# Side-chain replacements in a minibinder against an HTH luxR-type protein

The target was an HTH luxR-type domain-containing protein from Oscillospiraceae.

Target sequence: MTGRAKRIYFLLKNKSKENETERAMILKTAEEILTLKQWLVFRMKINGERNKEIAKKCGVSEATISEHWVTGLEKVSESCKYMLPVLRFSAEKSEGGRFLCEEWNAL

Starting minibinder: MSKKIKKLKKKLKKLLKQLVKAPKEFIQVMKNGGKDKEKANALDDEMEELAEKIIATGEEIDEQAAKEKAEAS

Here is the predicted structure of the unmutated complex.
Amino acid sequence: MTGRAKRIYFLLKNKSKENETERAMILKTAEEILTLKQWLVFRMKINGERNKEIAKKCGVSEATISEHWVTGLEKVSESCKYMLPVLRFSAEKSEGGRFLCEEWNAL
Amino acid sequence: MSKKIKKLKKKLKKLLKQLVKAPKEFIQVMKNGGKDKEKANALDDEMEELAEKIIATGEEIDEQAAKEKAEAS
Repeated sequence: MTGRAKRIYFLLKNKSKENETERAMILKTAEEILTLKQWLVFRMKINGERNKEIAKKCGVSEATISEHWVTGLEKVSESCKYMLPVLRFSAEKSEGGRFLCEEWNAL
Repeated sequence: MSKKIKKLKKKLKKLLKQLVKAPKEFIQVMKNGGKDKEKANALDDEMEELAEKIIATGEEIDEQAAKEKAEAS
């Protein structure tokens, strides 16, 4: 799992108000690009559930959950690599940054 | 808000919609086994260009806003 993928996971788990826009933008992208199974596992993981718990709920092996999680997170990481500098700009206290932030929230 | 800034904001909104759409197309090309490397590379370049244009347009908004504020002083 790449360093970028780990940073995205950490960002999504951080529920701070400062990260709310970034979290929402990444989650929107994830929902669009992930399969249903990957998306369900992805959501449970970012909410703090462990693979064992998810496997029990879904009636599958932990290995299956891990595969869905790792594959899904790497897809999100690759798809968001060019979004990350845009998200950083959107957090700036400037007219351009605030406008971009507002537009992403409206999508 | 000035006419120039409104135009830049309209451009930024359009570019943002394109950037959000592009990752889905990129994943579809990769699912086809990556056989068409030329298409995959073109989509990667497009995503990079969109991100660069969005940031540049946001900076243009900031620059124009600062210029207009200085002129109003």

All structures and binding effects described here were predicted, and none was measured.

## Leu16Phe/Gly58Met/Glu59Lys/Ala66Glu

Consider first Leu16Phe/Gly58Met/Glu59Lys/Ala66Glu. It greatly weakened predicted binding, and the starting sequence remained the working design. Leu16, in the binder's first helix, had rested against target Leu100, Glu103, Trp104 and Leu107. In the second helix, Gly58 and Glu59 had lain by target Phe89, while Ala66 had no lasting partner. The variant could not be placed reliably on the target, leaving the cause unresolved.

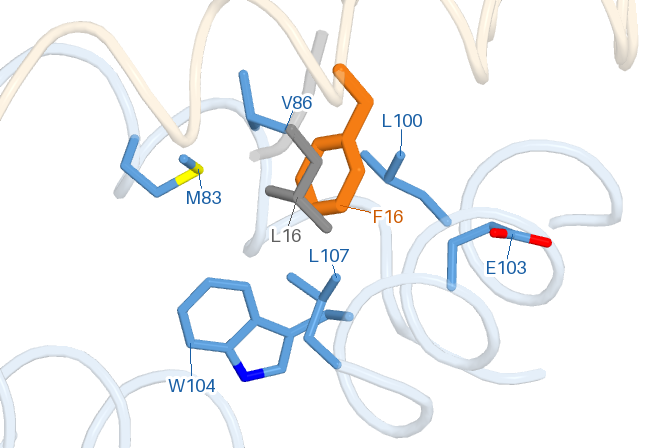
Leu16Phe near target Leu100, Trp104 and Leu107, with the old side chain gray, the new one orange and target residues blue. Dashes in these pictures mark polar contacts in a single prediction; some don't hold up in repeat predictions, and the text doesn't count them.

## Leu16Ile/Phe26Trp/Glu48Ala/Glu59Asp

Leu16Ile/Phe26Trp/Glu48Ala/Glu59Asp appeared to impair modelled binding severely and was discarded. It reshaped binder position 16, enlarged the unengaged Phe26 in the first helix, and shortened two second-helix glutamates that had leaned on target Tyr82 and Phe89. Again, no dependable complex emerged to explain the loss.

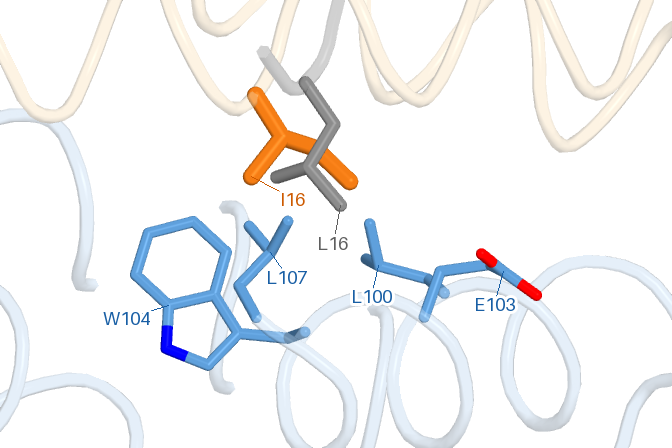
Leu16Ile beside target Leu100, Glu103, Trp104 and Leu107.

## Glu48Lys/Asp62Asn

The verdict on Glu48Lys/Asp62Asn was improved predicted binding, and both replacements entered the working design. Binder Lys48 lay against target Tyr82, as the glutamate had. Asn62, in the second helix, preserved the aspartate's hydrogen bonds to target Ser94 and the backbone of Glu95 and Gly96, without placing a negative charge near target Glu92. Relief of that repulsion may have helped, although the pair was tested together.

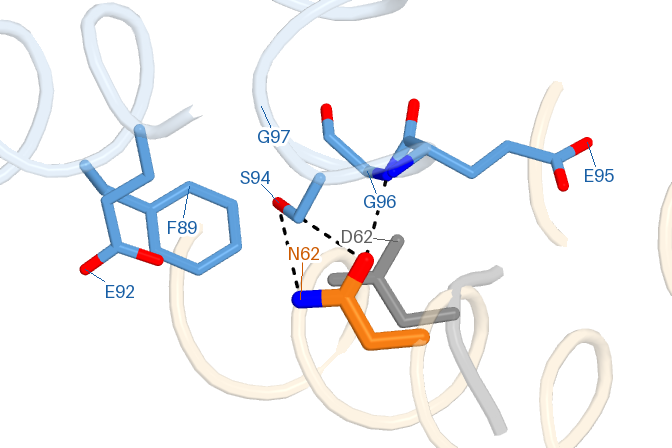
Asp62Asn among target Glu92, Ser94, Glu95 and Gly96.

## Leu16Ile/Phe26Tyr

Next came Leu16Ile/Phe26Tyr. It left predicted binding about the same and was not kept. Binder Ile16 retained the leucine's partners except target Leu107, and Tyr26, like the phenylalanine, only grazed the target.

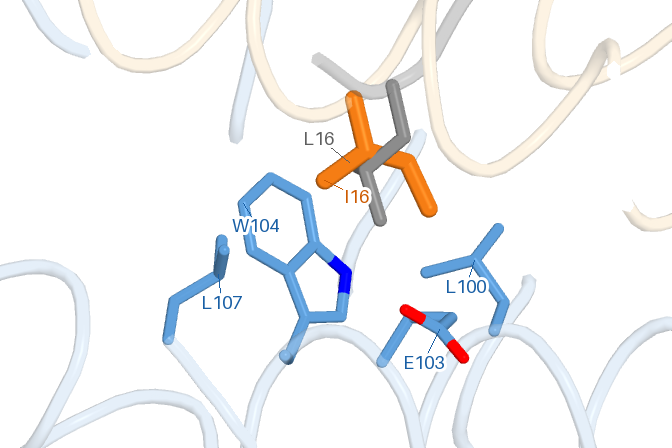
Leu16Ile with target Leu100, Glu103, Trp104 and Leu107.

## Lys17Arg/Gly58Met

Lys17Arg/Gly58Met appeared to impair computed binding and was dropped. In the first helix, Arg17 lost the lysine's faint contact with target Leu107. Met58 reached target Phe89, Ser90, Gly96 and Leu100, but binder Leu12 left target Leu100 and binder Ile55 left target Pro85. Bulk in place of glycine may have wedged the surfaces apart.

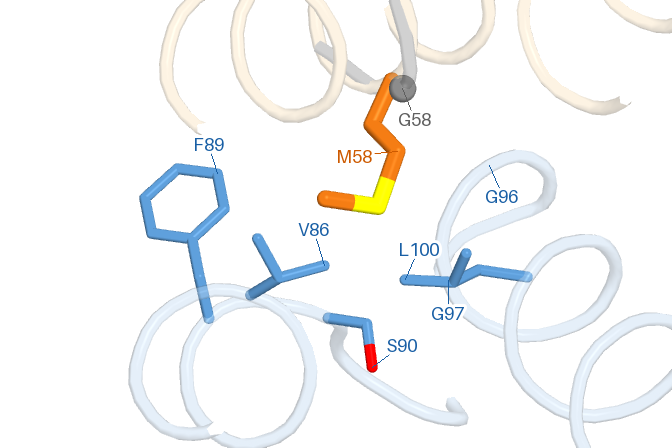
Gly58Met facing target Phe89, Ser90, Gly96 and Leu100.

## Ile27Ala

The verdict on Ile27Ala was a large gain in predicted binding, and it joined the working design. The smaller side chain still met target Ile33. Elsewhere on the first helix, Leu19 now reached target Val86, and Phe26 settled against target Glu78 and Ser79. Trimming the branched isoleucine probably let the helix seat more closely.

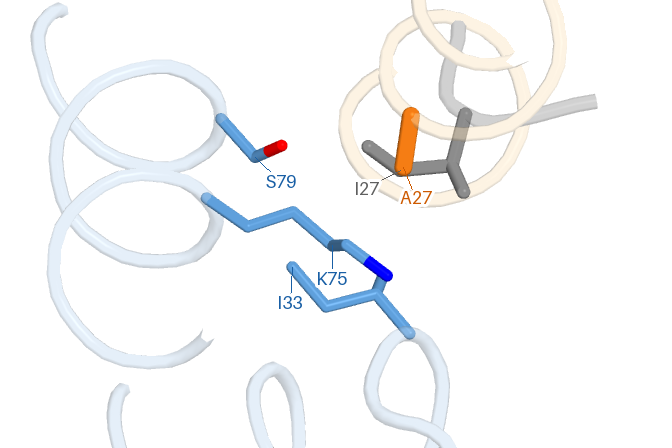
Ile27Ala near target Ile33, Lys75 and Ser79.

## Phe26Thr/Ala27Glu

The following trial made Phe26Thr/Ala27Glu. It weakened predicted binding and was set aside. Binder Thr26 lost the ring's contacts with target Glu78 and Ser79, while Glu27 traded target Ile33 for a salt bridge to target Lys75. Binder Leu19 and Pro23 also lost packing, suggesting that this arrangement seated the helix less well despite the new charge pair.

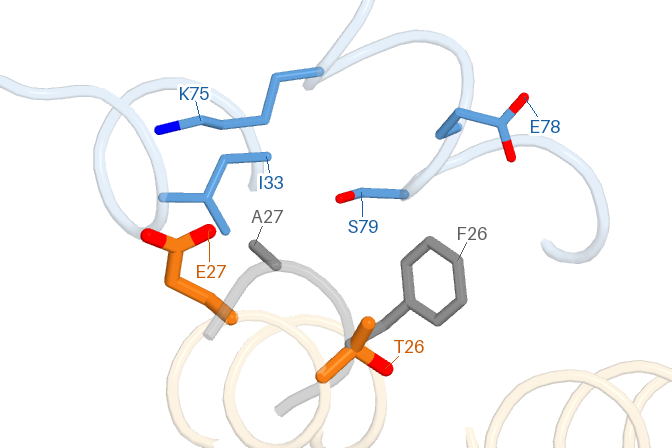
Phe26Thr/Ala27Glu with target Ile33, Lys75, Glu78 and Ser79.

## Lys13Arg/Lys17Arg/Pro23Phe/Ala40Lys

Lys13Arg/Lys17Arg/Pro23Phe/Ala40Lys appeared to improve modelled binding, and all four were carried forward. In the first helix, Arg13 added a salt bridge to the lysine's packing on target Glu103, while position 17 stayed unengaged. Where proline had met target Thr29 and Ser79, Phe23 spanned target Met25, Thr29 and Met83, whose methionines suit an aromatic ring.

In the second helix, Lys40 reached target Glu78, which alanine had not. First-helix Met30 also gained packing on target Lys75 and Glu78 and a backbone hydrogen bond with Lys75. The credit could not be divided.

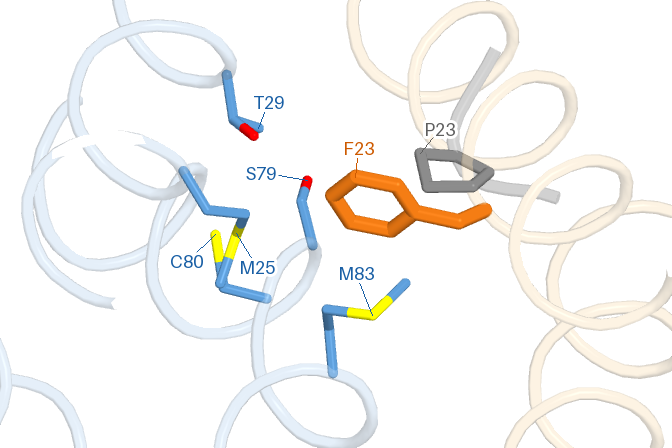
Pro23Phe near target Met25, Thr29 and Met83, with the old binder laid onto the new pose.

## Lys9Arg/Leu12Gly/Phe26Tyr/Met30Phe

The verdict on Lys9Arg/Leu12Gly/Phe26Tyr/Met30Phe was sharply reduced predicted binding, so none of these first-helix replacements was kept. Arg9 moved the salt bridge from target Glu95 to Glu102. Gly12 gave up most of the leucine's packing on target Phe99 and Leu100, and glycine also tends to destabilize helices. Tyr26 lost target Ser79, and Phe30 lost target Glu78 and the hydrogen bond with Lys75. These losses along the helix may have compounded one another.

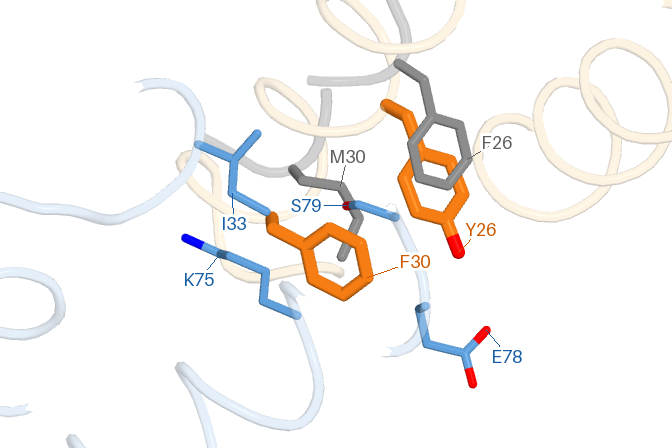
Met30Phe/Phe26Tyr beside target Lys75, Glu78 and Ser79.

## Lys48Arg

Consider now Lys48Arg. It made no appreciable difference to predicted binding, and lysine stayed. Both long, positive side chains lay against target Tyr82.

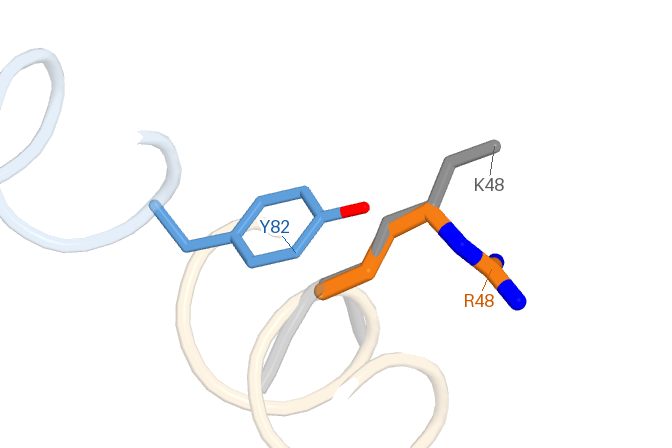
Lys48Arg against target Tyr82.

## Phe26Arg/Lys48Tyr

Phe26Arg/Lys48Tyr appeared to impair computed binding greatly and was discarded. Binder Tyr48 still met target Tyr82, but Arg26 gave up target Glu78 and Ser79 and brought a positive charge close to target Lys81. Repulsion there may have dislodged the helix, since binder Phe23 lost target Met25 and binder Met30 lost target Lys75.

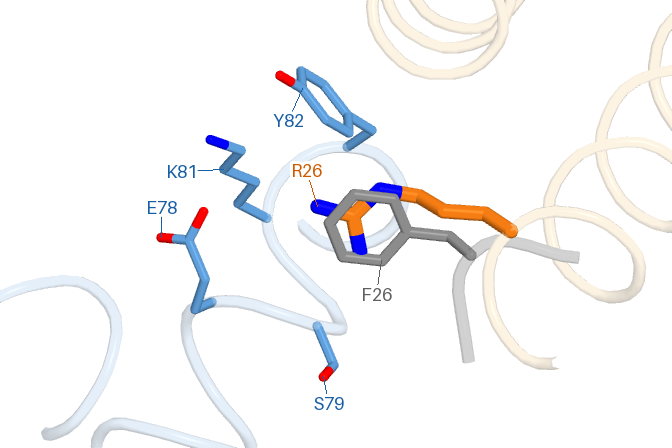
Phe26Arg near target Glu78, Ser79 and Lys81.

## Leu12Ala/Phe23His/Ala27Leu/Asn62Asp

The verdict on Leu12Ala/Phe23His/Ala27Leu/Asn62Asp was essentially unchanged predicted binding, and the working design stood. Binder Ala12 only brushed target Phe99 and Leu100, and Asp62 restored the like charge near target Glu92. His23 exchanged target Met25 and Thr29 for a hydrogen bond to the backbone of target Ser79. Leu27 covered target Thr29, Glu32 and Ile33, where alanine had made little contact. Gains and losses may have cancelled.

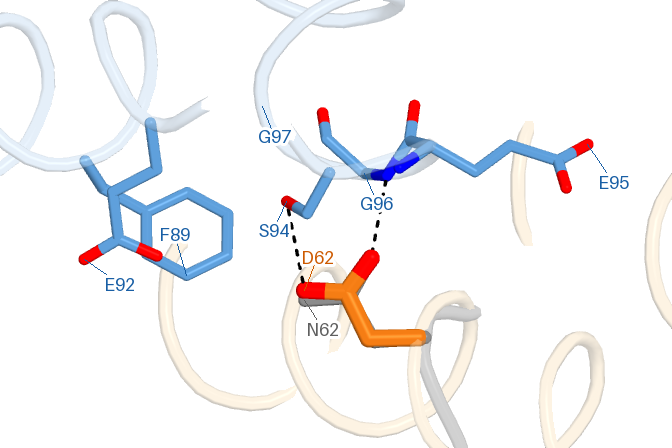
Asn62Asp among target Glu92, Ser94, Glu95 and Gly96.

## Arg17Lys/Lys48Glu/Ile54Thr/Ser73Ala

Then came Arg17Lys/Lys48Glu/Ile54Thr/Ser73Ala. It scarcely altered predicted binding and was not adopted. In the second helix, the smaller, more polar Thr54 kept target Leu100 but lost Val86, and Glu48 stayed on target Tyr82. Binder positions 17 and 73, the latter at the chain's end, remained peripheral.

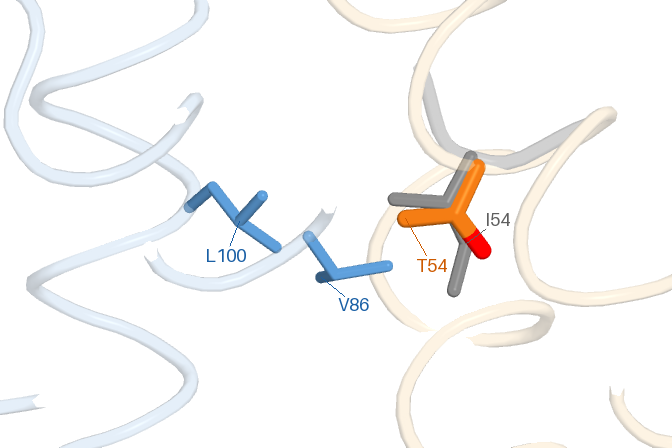
Ile54Thr beside target Val86 and Leu100.

## Lys48Glu

Lys48Glu alone appeared to have no effect on modelled binding, and lysine was retained. Packing on target Tyr82 survived the charge reversal, suggesting that the side chain's carbon stem mattered more than its tip. This pointed to Asn62 as the likelier source of the earlier Glu48Lys/Asp62Asn gain, although the surrounding sequence had since changed.

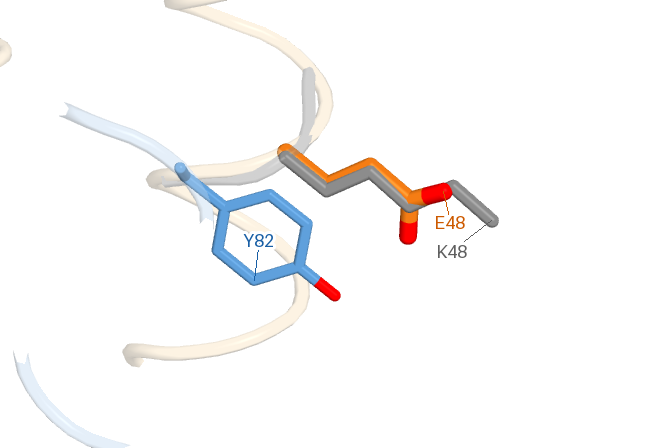
Lys48Glu against target Tyr82.

## Phe26Ser/Ala27Glu

The verdict on Phe26Ser/Ala27Glu was little change in predicted binding, and neither replacement was kept. Binder Ser26 lost the ring's contacts, as threonine had. This time, however, Glu27 hydrogen-bonded to target Thr29 and packed against Thr29, Glu32 and Ile33, while binder Lys31 formed a salt bridge with target Glu32. These contacts may have compensated for the missing ring.

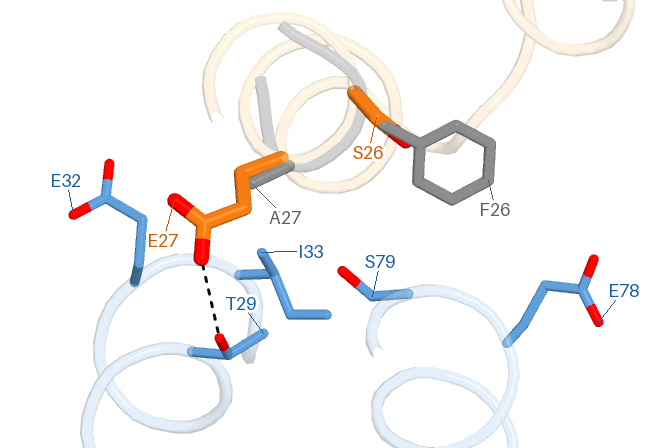
Phe26Ser/Ala27Glu with target Thr29, Glu32, Ile33, Glu78 and Ser79.

## Leu16Phe/Glu59Gln

Another trial paired Leu16Phe/Glu59Gln. It held predicted binding roughly level, and the working design was unchanged. Binder Phe16 added target Val86 to the leucine's partners, but binder Val20 lost target Trp104, and Gln59 drew back from target Phe89. The ring evidently fitted here, so it was unlikely to explain the first trial's loss by itself.

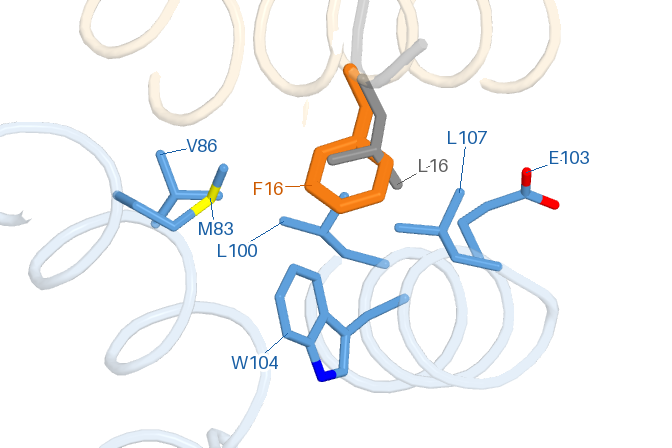
Leu16Phe among target Val86, Leu100, Trp104 and Leu107.

## Met30Leu/Asp44Gly

Met30Leu/Asp44Gly appeared to impair computed binding and was dropped. Binder Leu30 lay on target Glu78 and Ser79 but lost Lys75. In the second helix, Gly44 forfeited the aspartate's salt bridge to target Lys81 and hydrogen bond to target Tyr82. Those losses probably outweighed any relief from removing a negative charge near target Glu78.

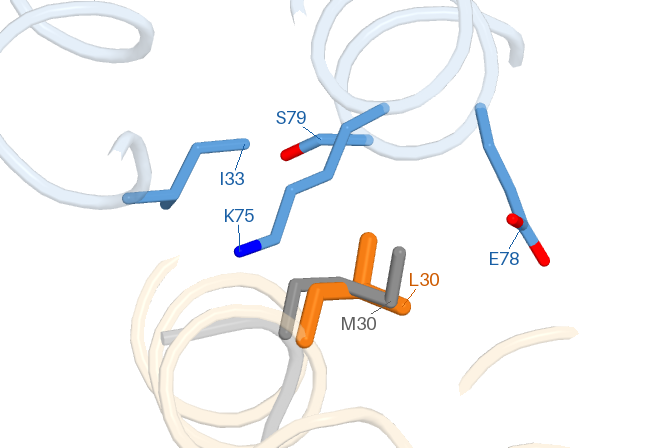
Met30Leu near target Lys75, Glu78 and Ser79.

## Ala27Ile/Met47Pro/Ala51Leu/Ile61Leu

The verdict on Ala27Ile/Met47Pro/Ala51Leu/Ile61Leu was reduced predicted binding, and it was set aside. In the second helix, Pro47 and Leu51 still met target Tyr82, Leu51 added target Pro85, and Leu61 kept target Glu95 and Gly96. Ile27 pressed on target Glu32 and Ile33, while binder Leu16, Phe23 and Phe26 lost contacts. The restored isoleucine may have unseated the first helix, and proline may have strained the second.

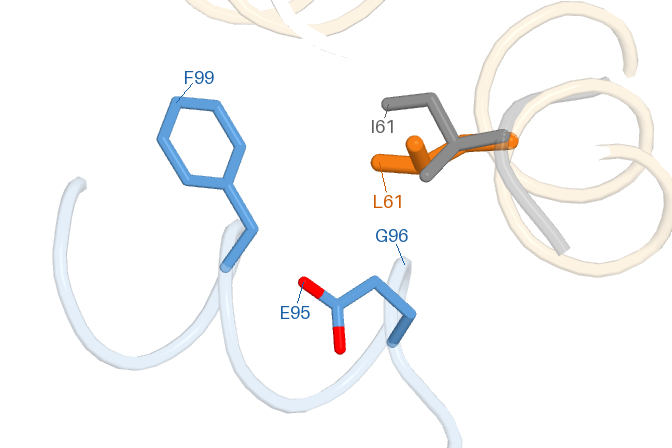
Ile61Leu beside target Glu95, Gly96 and Phe99.

## What the predictions favored

The best design overall combined Lys13Arg/Lys17Arg/Pro23Phe/Ile27Ala/Ala40Lys/Glu48Lys/Asp62Asn. It was predicted to bind far better than the starting design, with a confidently modelled interface.

Final minibinder: MSKKIKKLKKKLRKLLRQLVKAFKEFAQVMKNGGKDKEKKNALDDEMKELAEKIIATGEEINEQAAKEKAEAS

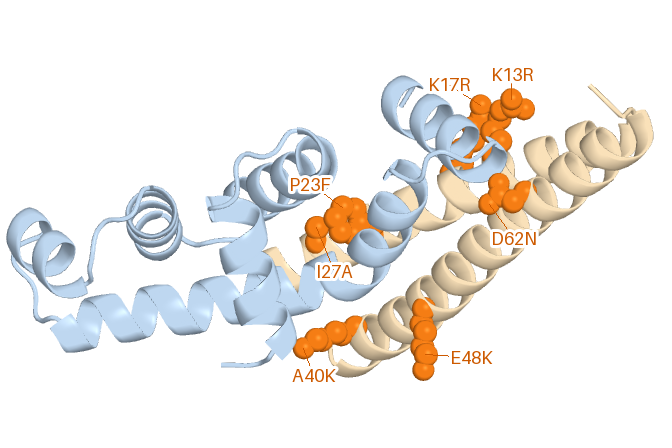
The final complex, with the target pale blue, the binder pale orange and side chains that differ from the start as orange spheres.

The predictions favored a broad hydrophobic face. Binder Leu12, Leu16, Leu19, Val20, Ile54 and Ile55 covered the target surface formed by Val86, Phe89, Phe99, Leu100, Trp104 and Leu107. Binder Phe23 lay over target Met25 and Met83, Phe26 by target Ser79, and Met30 by target Lys75. Alanine in place of isoleucine at position 27 gave the only gain traced to a single replacement, although leucine and glutamate were tolerated there in some combinations.

Polar contacts bordered this face in the favored model. Binder Lys9 and Arg13 paired with target Glu95 and Glu103, Asp44 engaged target Lys81 and Tyr82, and neutral Asn62 hydrogen-bonded to target Ser94 and the nearby backbone. Position 48 accepted long side chains of either charge.

The predictions disfavored variants with methionine at binder position 58, arginine at 26, glycine at 12 or 44, or proline at 47, though each came with other replacements. Across the trials, added contacts at one position were no assurance of better predicted binding when neighbors lost theirs.